The target is a phage gp6-like head-tail connector protein from Chloroflexota.

Target sequence: MANILTTAEAASVLRCTIDNEEMLRLLPQVDAYIKRATGRDWTADPVIAPEAKNAARMLLVLWFENPGMIASGIATLNHGLTAALVQLEAMALNYHTFEGLSGSGYISLPGVKRGDVVASVTGIIGLSGDQSASFETVISLDDHLKQVASDLSGKWFRAHIIPPGDL

Starting nanobody, numbered sequentially: QVQLQESGGGLVQSGGSLRLSCAASRNDVHLVVMGWYRQAPGNQRELVASISDDLTAEYVDSVKGRFTISRDIAENTVYLQMNSLNPEDTAVYYCKGLRVLRGETLRYWGKGTQVTVSS

Folding the sequences together gives this model.
Amino acid sequence: MANILTTAEAASVLRCTIDNEEMLRLLPQVDAYIKRATGRDWTADPVIAPEAKNAARMLLVLWFENPGMIASGIATLNHGLTAALVQLEAMALNYHTFEGLSGSGYISLPGVKRGDVVASVTGIIGLSGDQSASFETVISLDDHLKQVASDLSGKWFRAHIIPPGDL
Amino acid sequence: QVQLQESGGGLVQSGGSLRLSCAASRNDVHLVVMGWYRQAPGNQRELVASISDDLTAEYVDSVKGRFTISRDIAENTVYLQMNSLNPEDTAVYYCKGLRVLRGETLRYWGKGTQVTVSS
Repeated sequence: MANILTTAEAASVLRCTIDNEEMLRLLPQVDAYIKRATGRDWTADPVIAPEAKNAARMLLVLWFENPGMIASGIATLNHGLTAALVQLEAMALNYHTFEGLSGSGYISLPGVKRGDVVASVTGIIGLSGDQSASFETVISLDDHLKQVASDLSGKWFRAHIIPPGDL
Repeated sequence: QVQLQESGGGLVQSGGSLRLSCAASRNDVHLVVMGWYRQAPGNQRELVASISDDLTAEYVDSVKGRFTISRDIAENTVYLQMNSLNPEDTAVYYCKGLRVLRGETLRYWGKGTQVTVSS
């Protein structure tokens, strides 16, 4: 449904109108490439990571300015874009988005395990910046993250939760 | 498969207002951009306003401040509120929709609705 880049964001980076048909045609292809390259559907997140938007901007510009490149697969030759995609792939493994609870308690986060380190929690909707103090720093219950703050309902967060063996 | 139907055109005196509506025949098809174009007799069809699925709007200079484009994403409907109309706004107004499907951009046009502004 939504692309990594909104139509307005894409038009801004390409300096074109929102009805530019080549831009509009490319947006789903950019999303598909990044999904395949990183193993994560970034469009499914409630707020799309700025790092995903950065990779999408780079790829969109590359393909818009070099229209033959998509058919040849040459897009992977750009060193800056390659670095951005490697960063995104690493994030895809350890990145979790969730809504806060109306009171303290356990938030369902399938896949996290007791002992995993909560490296950071950032507010993405309703709050911004570092919100780590509102949550536990080490996962205490499989498939859950403990919220220690009282009311975070309607607010959304991105947590970087890392297995201790990957530190 | 997708048909666009305009309504709301008519005759209005200079300085008056009209609201155009355009509904897609299906609300399960994602139109990434919808817009309004107009064509006066003897002229080429020209863009009036467009609006994206993130609700960003763009206008031709001659209508900025007088016309407002909006859309209802769920109902696949676009609107054009036209205020402070003058005889130069007289034209057939066409709705356009853009869809991206399988690497192709698909264009849909309505049949048009006449707007006539009398002095």

All structures and binding effects here are computed estimates that would need experimental confirmation.

Problem: How does L98Y affect the predicted favourability of binding?

Solution: It drops sharply, so the starting design stays. Leu98, in the binder's CDR3, rests against the target's Asp19 and Glu21, whereas the tyrosine design has no reliable pose. The larger, rigid ring may not fit between these acidic residues.

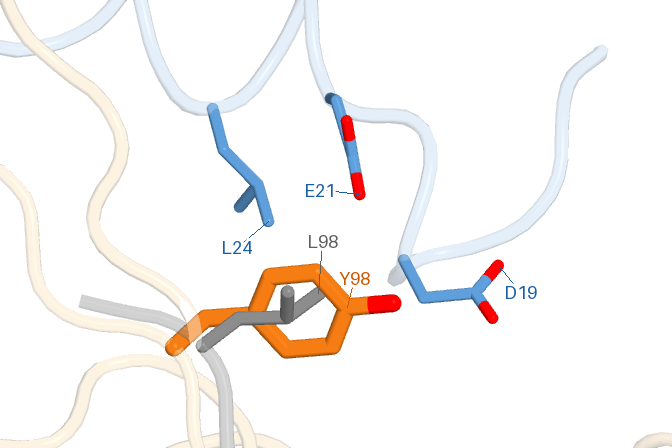
L98Y beside target Asp19, Glu21 and Leu24, with the old side chain gray, the new one orange and target residues blue. Only one of the repeated predictions is pictured each time, with dashes for its possible hydrogen bonds; the text follows the consensus of the predictions, so the two can differ.

Problem: Does K96V tend to improve or spoil predicted binding?

Solution: It spoils it badly and is dropped. Lys96 in CDR3 forms a salt bridge with target Glu21. Valine is short and uncharged, so it cannot replace that pairing, which may be why no dependable complex emerges.

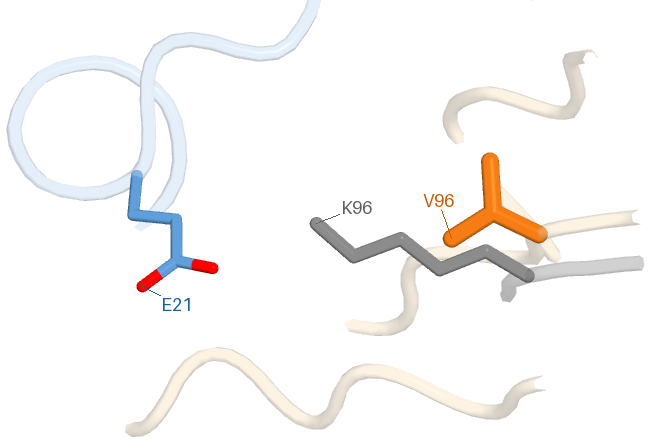
K96V beside target Glu21.

Problem: Is S50F estimated to strengthen, weaken or preserve binding?

Solution: It weakens it greatly, by this estimate, and serine stays. Ser50 in CDR2 lies against target Ile18; with phenylalanine, the binder's placement becomes uncertain. Isoleucine is a natural hydrophobic partner, but there is probably too little room here for a ring.

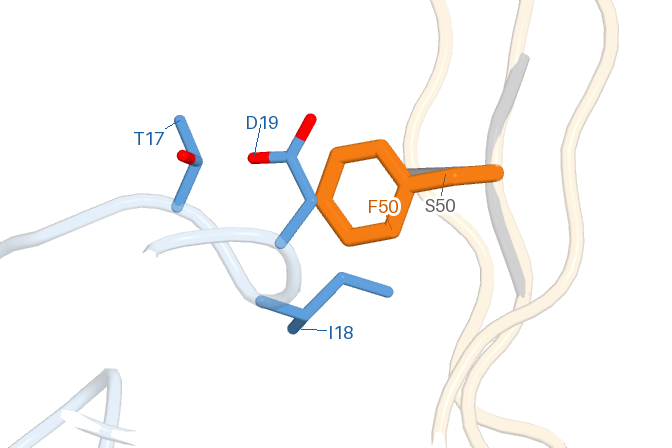
S50F, laid onto the earlier pose, near target Thr17, Ile18 and Asp19.

Problem: What is the computed effect of S52P on binding?

Solution: It is strongly unfavourable, and the substitution is discarded. Ser52 in CDR2 touches target Thr7, but the proline design finds no convincing pose. Proline removes both a hydroxyl and a backbone NH, and may distort the loop.

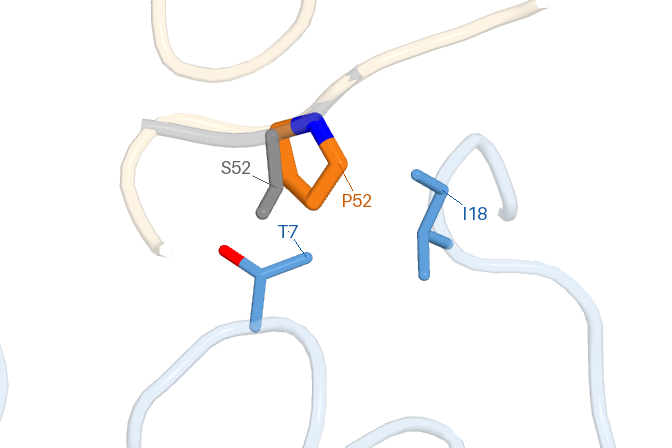
S52P, laid onto the earlier pose, near target Thr7 and Ile18.

Problem: With D54Q, would the binder be expected to hold the target more firmly?

Solution: No, about as firmly as before, so aspartate stays. Asp54 in CDR2 hydrogen-bonds to target Thr6. The longer glutamine leans on Thr6 and instead bonds to the side chain and backbone of Thr7, apparently an even trade.

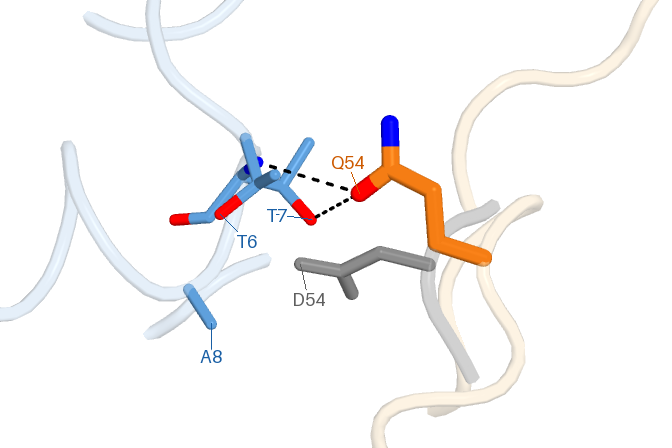
D54Q beside target Thr6, Thr7 and Ala8.

Problem: How does the predicted favourability of binding respond to D54W?

Solution: It falls steeply, and tryptophan is rejected. Binder Asp54's hydrogen bond to target Thr6 gives way to an unreliable complex. Unlike aspartate or glutamine, the bulky indole has no oxygen to accept hydrogen bonds, and probably suits this polar spot poorly.

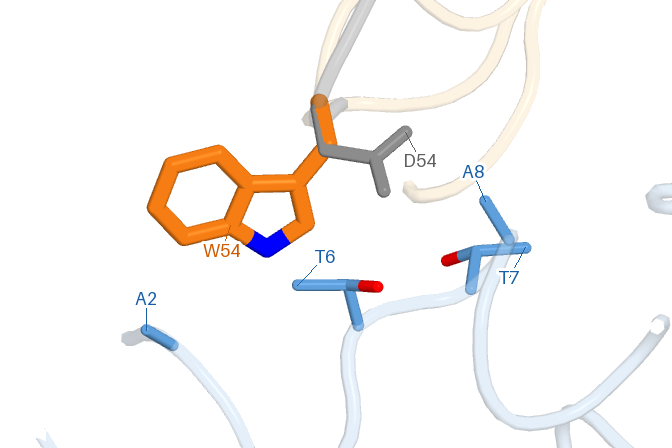
D54W, laid onto the earlier pose, near target Ala2, Thr6, Thr7 and Ala8.

Problem: Would S52T improve or spoil the modelled binding?

Solution: It spoils it, so serine remains. Threonine keeps the serine's contact with target Thr7 and adds Ile18, but binder Asp54 loses its hydrogen bond to Thr6. Even one extra methyl group may nudge CDR2 out of position.

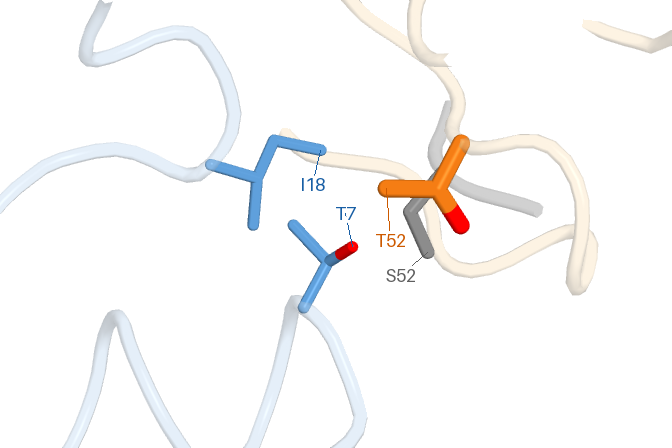
S52T beside target Thr7 and Ile18.

Problem: What is the best estimate for S52L: stronger, weaker or preserved binding?

Solution: Much weaker, by this estimate, and it is not kept. Where the binder's serine sits against target Thr7, leucine yields no trustworthy pose. Together with the threonine result, this suggests that space is tight.

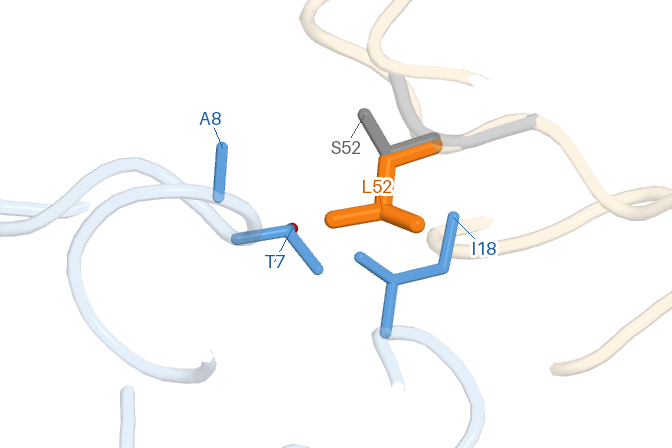
S52L, laid onto the earlier pose, near target Thr7, Ala8 and Ile18.

Problem: How would you characterise the predicted effect of D53G?

Solution: Very unfavourable, so aspartate is retained. Asp53 in CDR2 only grazes target Thr7, yet the glycine design cannot be placed with confidence. So light a contact does not explain the loss; glycine may make the loop too flexible.

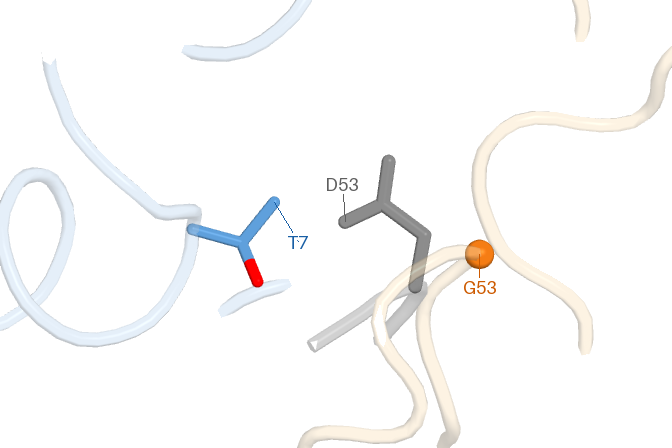
D53G beside target Thr7.

Problem: Given H30Y, would the modelled binder hold on more firmly?

Solution: No, far less firmly, and histidine stays. His30 in CDR1 just brushes target Met1, while the tyrosine design has no settled pose. That marginal contact leaves the size of the effect unexplained.

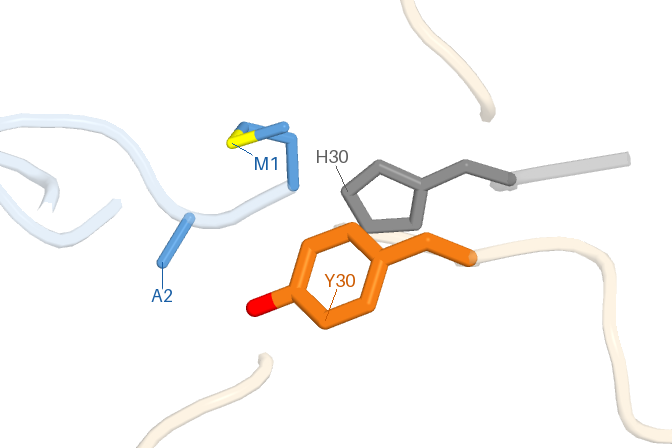
H30Y near target Met1 and Ala2.

Problem: What does S52R do to the computed favourability of binding?

Solution: It lowers it greatly and is set aside. Replacing the binder's small serine at target Thr7 with a long, charged arginine leaves no credible pose. Every replacement tried here is larger than serine, so crowding is a plausible common cause.

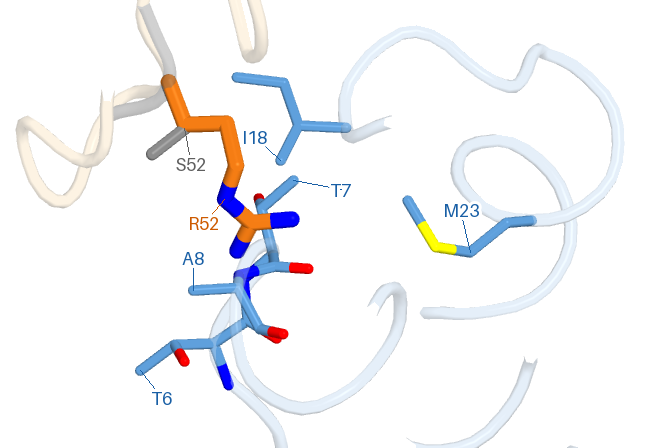
S52R, laid onto the earlier pose, near target Thr6, Thr7, Ala8, Ile18 and Met23.

Problem: Does V33F tend to help or harm predicted binding?

Solution: It harms it severely, so valine remains. Val33 in CDR1 nestles against target Asp19 and Leu24, and with phenylalanine the complex becomes doubtful. Valine may already fill the available space.

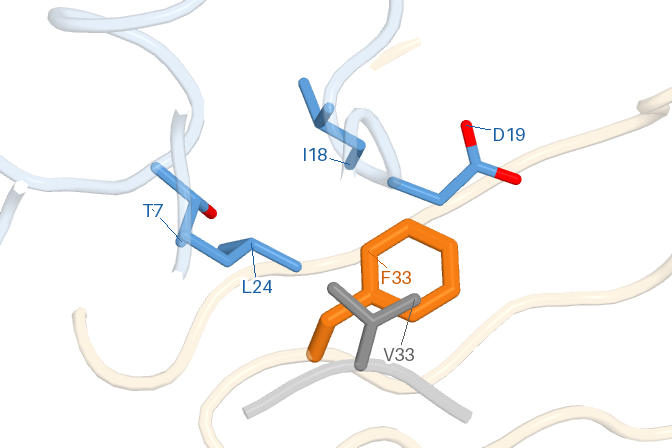
V33F among target Thr7, Ile18, Asp19 and Leu24.

Problem: Is E58N expected to strengthen, weaken or preserve binding?

Solution: It is expected to weaken it greatly, and is dropped. Glu58 in CDR2 lies along target Thr17 and Ile18 and hydrogen-bonds to the Ile18 backbone. The asparagine design has no reliable pose, perhaps because the shorter, neutral side chain cannot reproduce that bond.

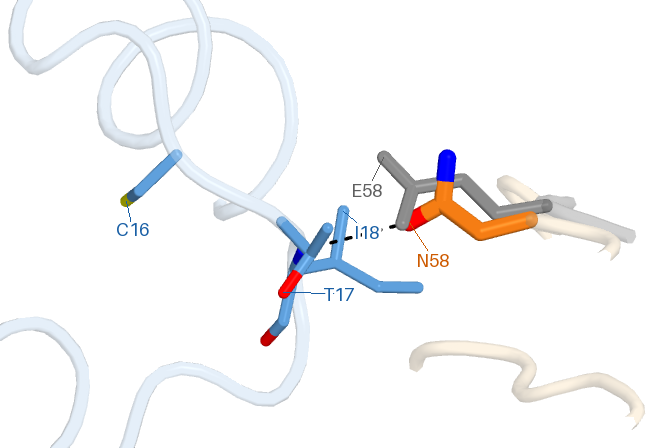
E58N beside target Cys16, Thr17 and Ile18.

Problem: What effect is V32F computed to have on binding?

Solution: A favourable one, making this the best design so far. Val32 in CDR1 touches only target Leu24, whereas phenylalanine spans Leu24, Leu27 and Pro28. Covering more of this hydrophobic helical surface probably explains the gain, which comes even though binder Glu58 now sits near the similarly charged target Asp19.

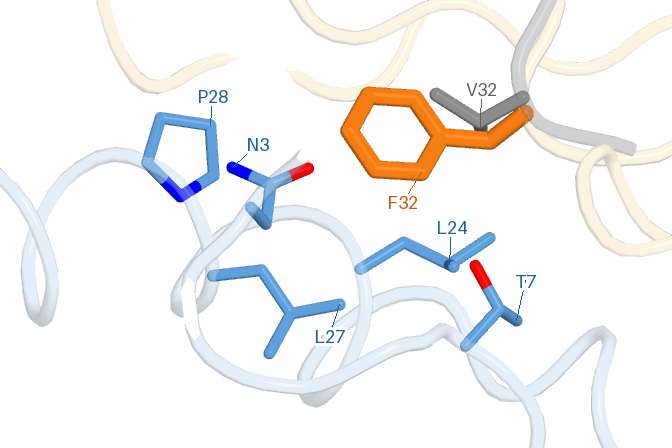
V32F among target Asn3, Thr7, Leu24, Leu27 and Pro28.

Problem: With T56Y added to V32F, is the binder predicted to hold on more firmly?

Solution: Yes, and V32F+T56Y becomes the best design so far. Thr56 in CDR2 meets target Ala8; tyrosine keeps that contact and also reaches Ile18. Its ring seems to bridge the two nonpolar side chains, burying more surface.

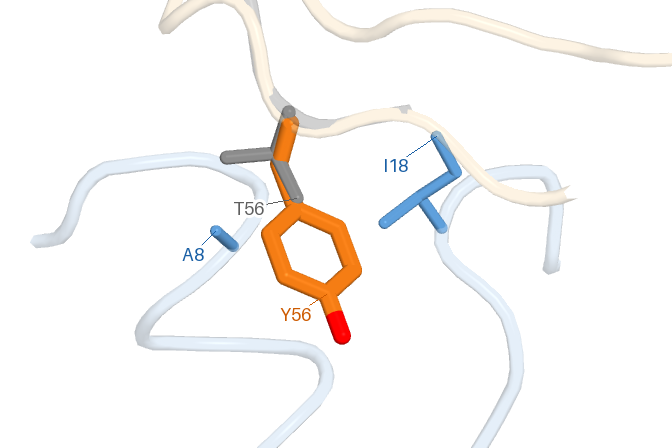
T56Y beside target Ala8 and Ile18.

Problem: How does adding V29I affect the predicted favourability of binding?

Solution: It falls far below that of V32F+T56Y, which stands. Neither valine nor isoleucine at this CDR1 position touches the target consistently, but binder Phe32 loses target Asn3, Leu24 and Leu27. The larger residue may reshape the loop that presents the ring. Binder Tyr37 gains a hydrogen bond to Asp19 and binder Ser50 a contact with Ile18, apparently without compensating.

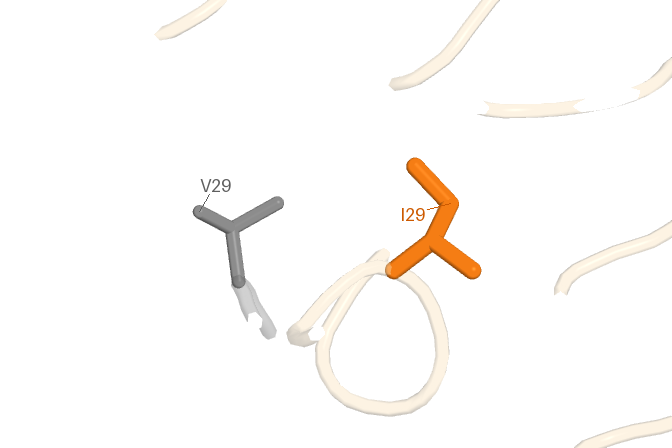
V29I, with the old binder laid onto the new pose and no target residue close enough to draw.

Problem: Does V100E tend to improve or spoil the computed binding?

Solution: It spoils it badly, leaving the best design so far unchanged. Val100 in CDR3 rests on target Leu24, Arg25 and Pro28. Glutamate keeps the first two but loses Pro28, and forms no salt bridge with Arg25. Binder Thr105 also loses its bond to the Glu21 backbone, and Phe32 its contact with Asn3. A charge seems ill suited to this largely nonpolar patch.

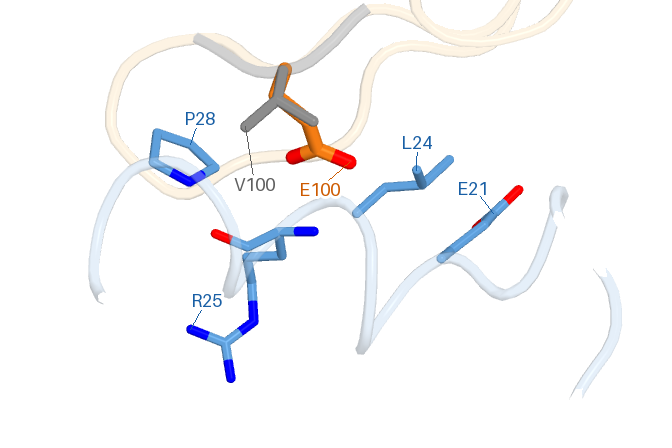
V100E among target Glu21, Leu24, Arg25 and Pro28.

Problem: Would you estimate that D54N strengthens, weakens or preserves binding?

Solution: It weakens it, by this estimate, so aspartate stays. In the best design so far, binder Asp54 lies against target Thr6, Thr7 and Ala8, hydrogen-bonding to Thr6 and the Ala8 backbone. Asparagine merely touches Thr6. The design still falls short although binder Ser52 gains a bond to Thr7 and Glu58 is no longer close to Asp19. Since neutral glutamine was tolerated in the starting design, the lost hydrogen bonds probably matter more than charge itself.

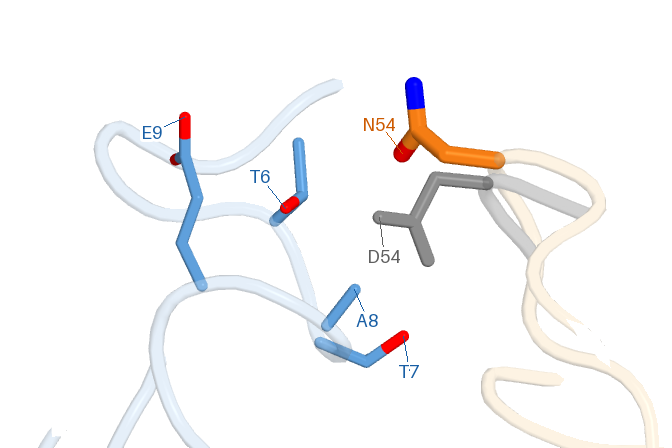
D54N beside target Thr6, Thr7, Ala8 and Glu9.

The best design overall is V32F+T56Y. It is predicted to bind better than the start, with moderate confidence in its interface.

Final sequence: QVQLQESGGGLVQSGGSLRLSCAASRNDVHLFVMGWYRQAPGNQRELVASISDDLYAEYVDSVKGRFTISRDIAENTVYLQMNSLNPEDTAVYYCKGLRVLRGETLRYWGKGTQVTVSS

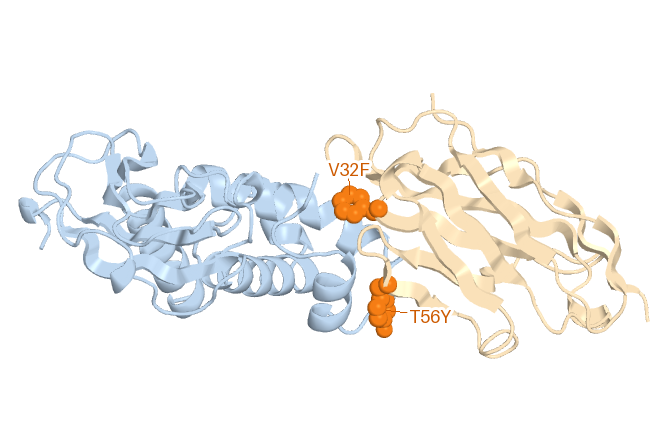
The final complex, with the target pale blue, the binder pale orange and the substituted side chains as orange spheres.

The predictions favour aromatic rings where they can extend over nonpolar target surface: binder Phe32 on Leu24, Leu27 and Pro28, and binder Tyr56 on Ala8 and Ile18. They favour aliphatic side chains at binder Val33 and Leu98, which both meet target Asp19 and Leu24, and at Val100, which covers Leu24, Arg25 and Pro28.

Around target Thr6 to Ala8, the models prefer a small Ser52 and the hydrogen bonds of Asp53 and Asp54. Binder Glu58 bonds to the Ile18 backbone, while Thr105 and the positive Arg107 hold target Glu21. Lys96 also seems worth keeping, although its salt bridge is absent from the final model.

The predictions argue against rings at binder positions 33, 50, 54 and 98, anything larger than serine at 52, glycine at 53, asparagine at 54 or 58, and an acid at 100. They also favour leaving Val29 and His30 alone, even though these touch the target little or not at all.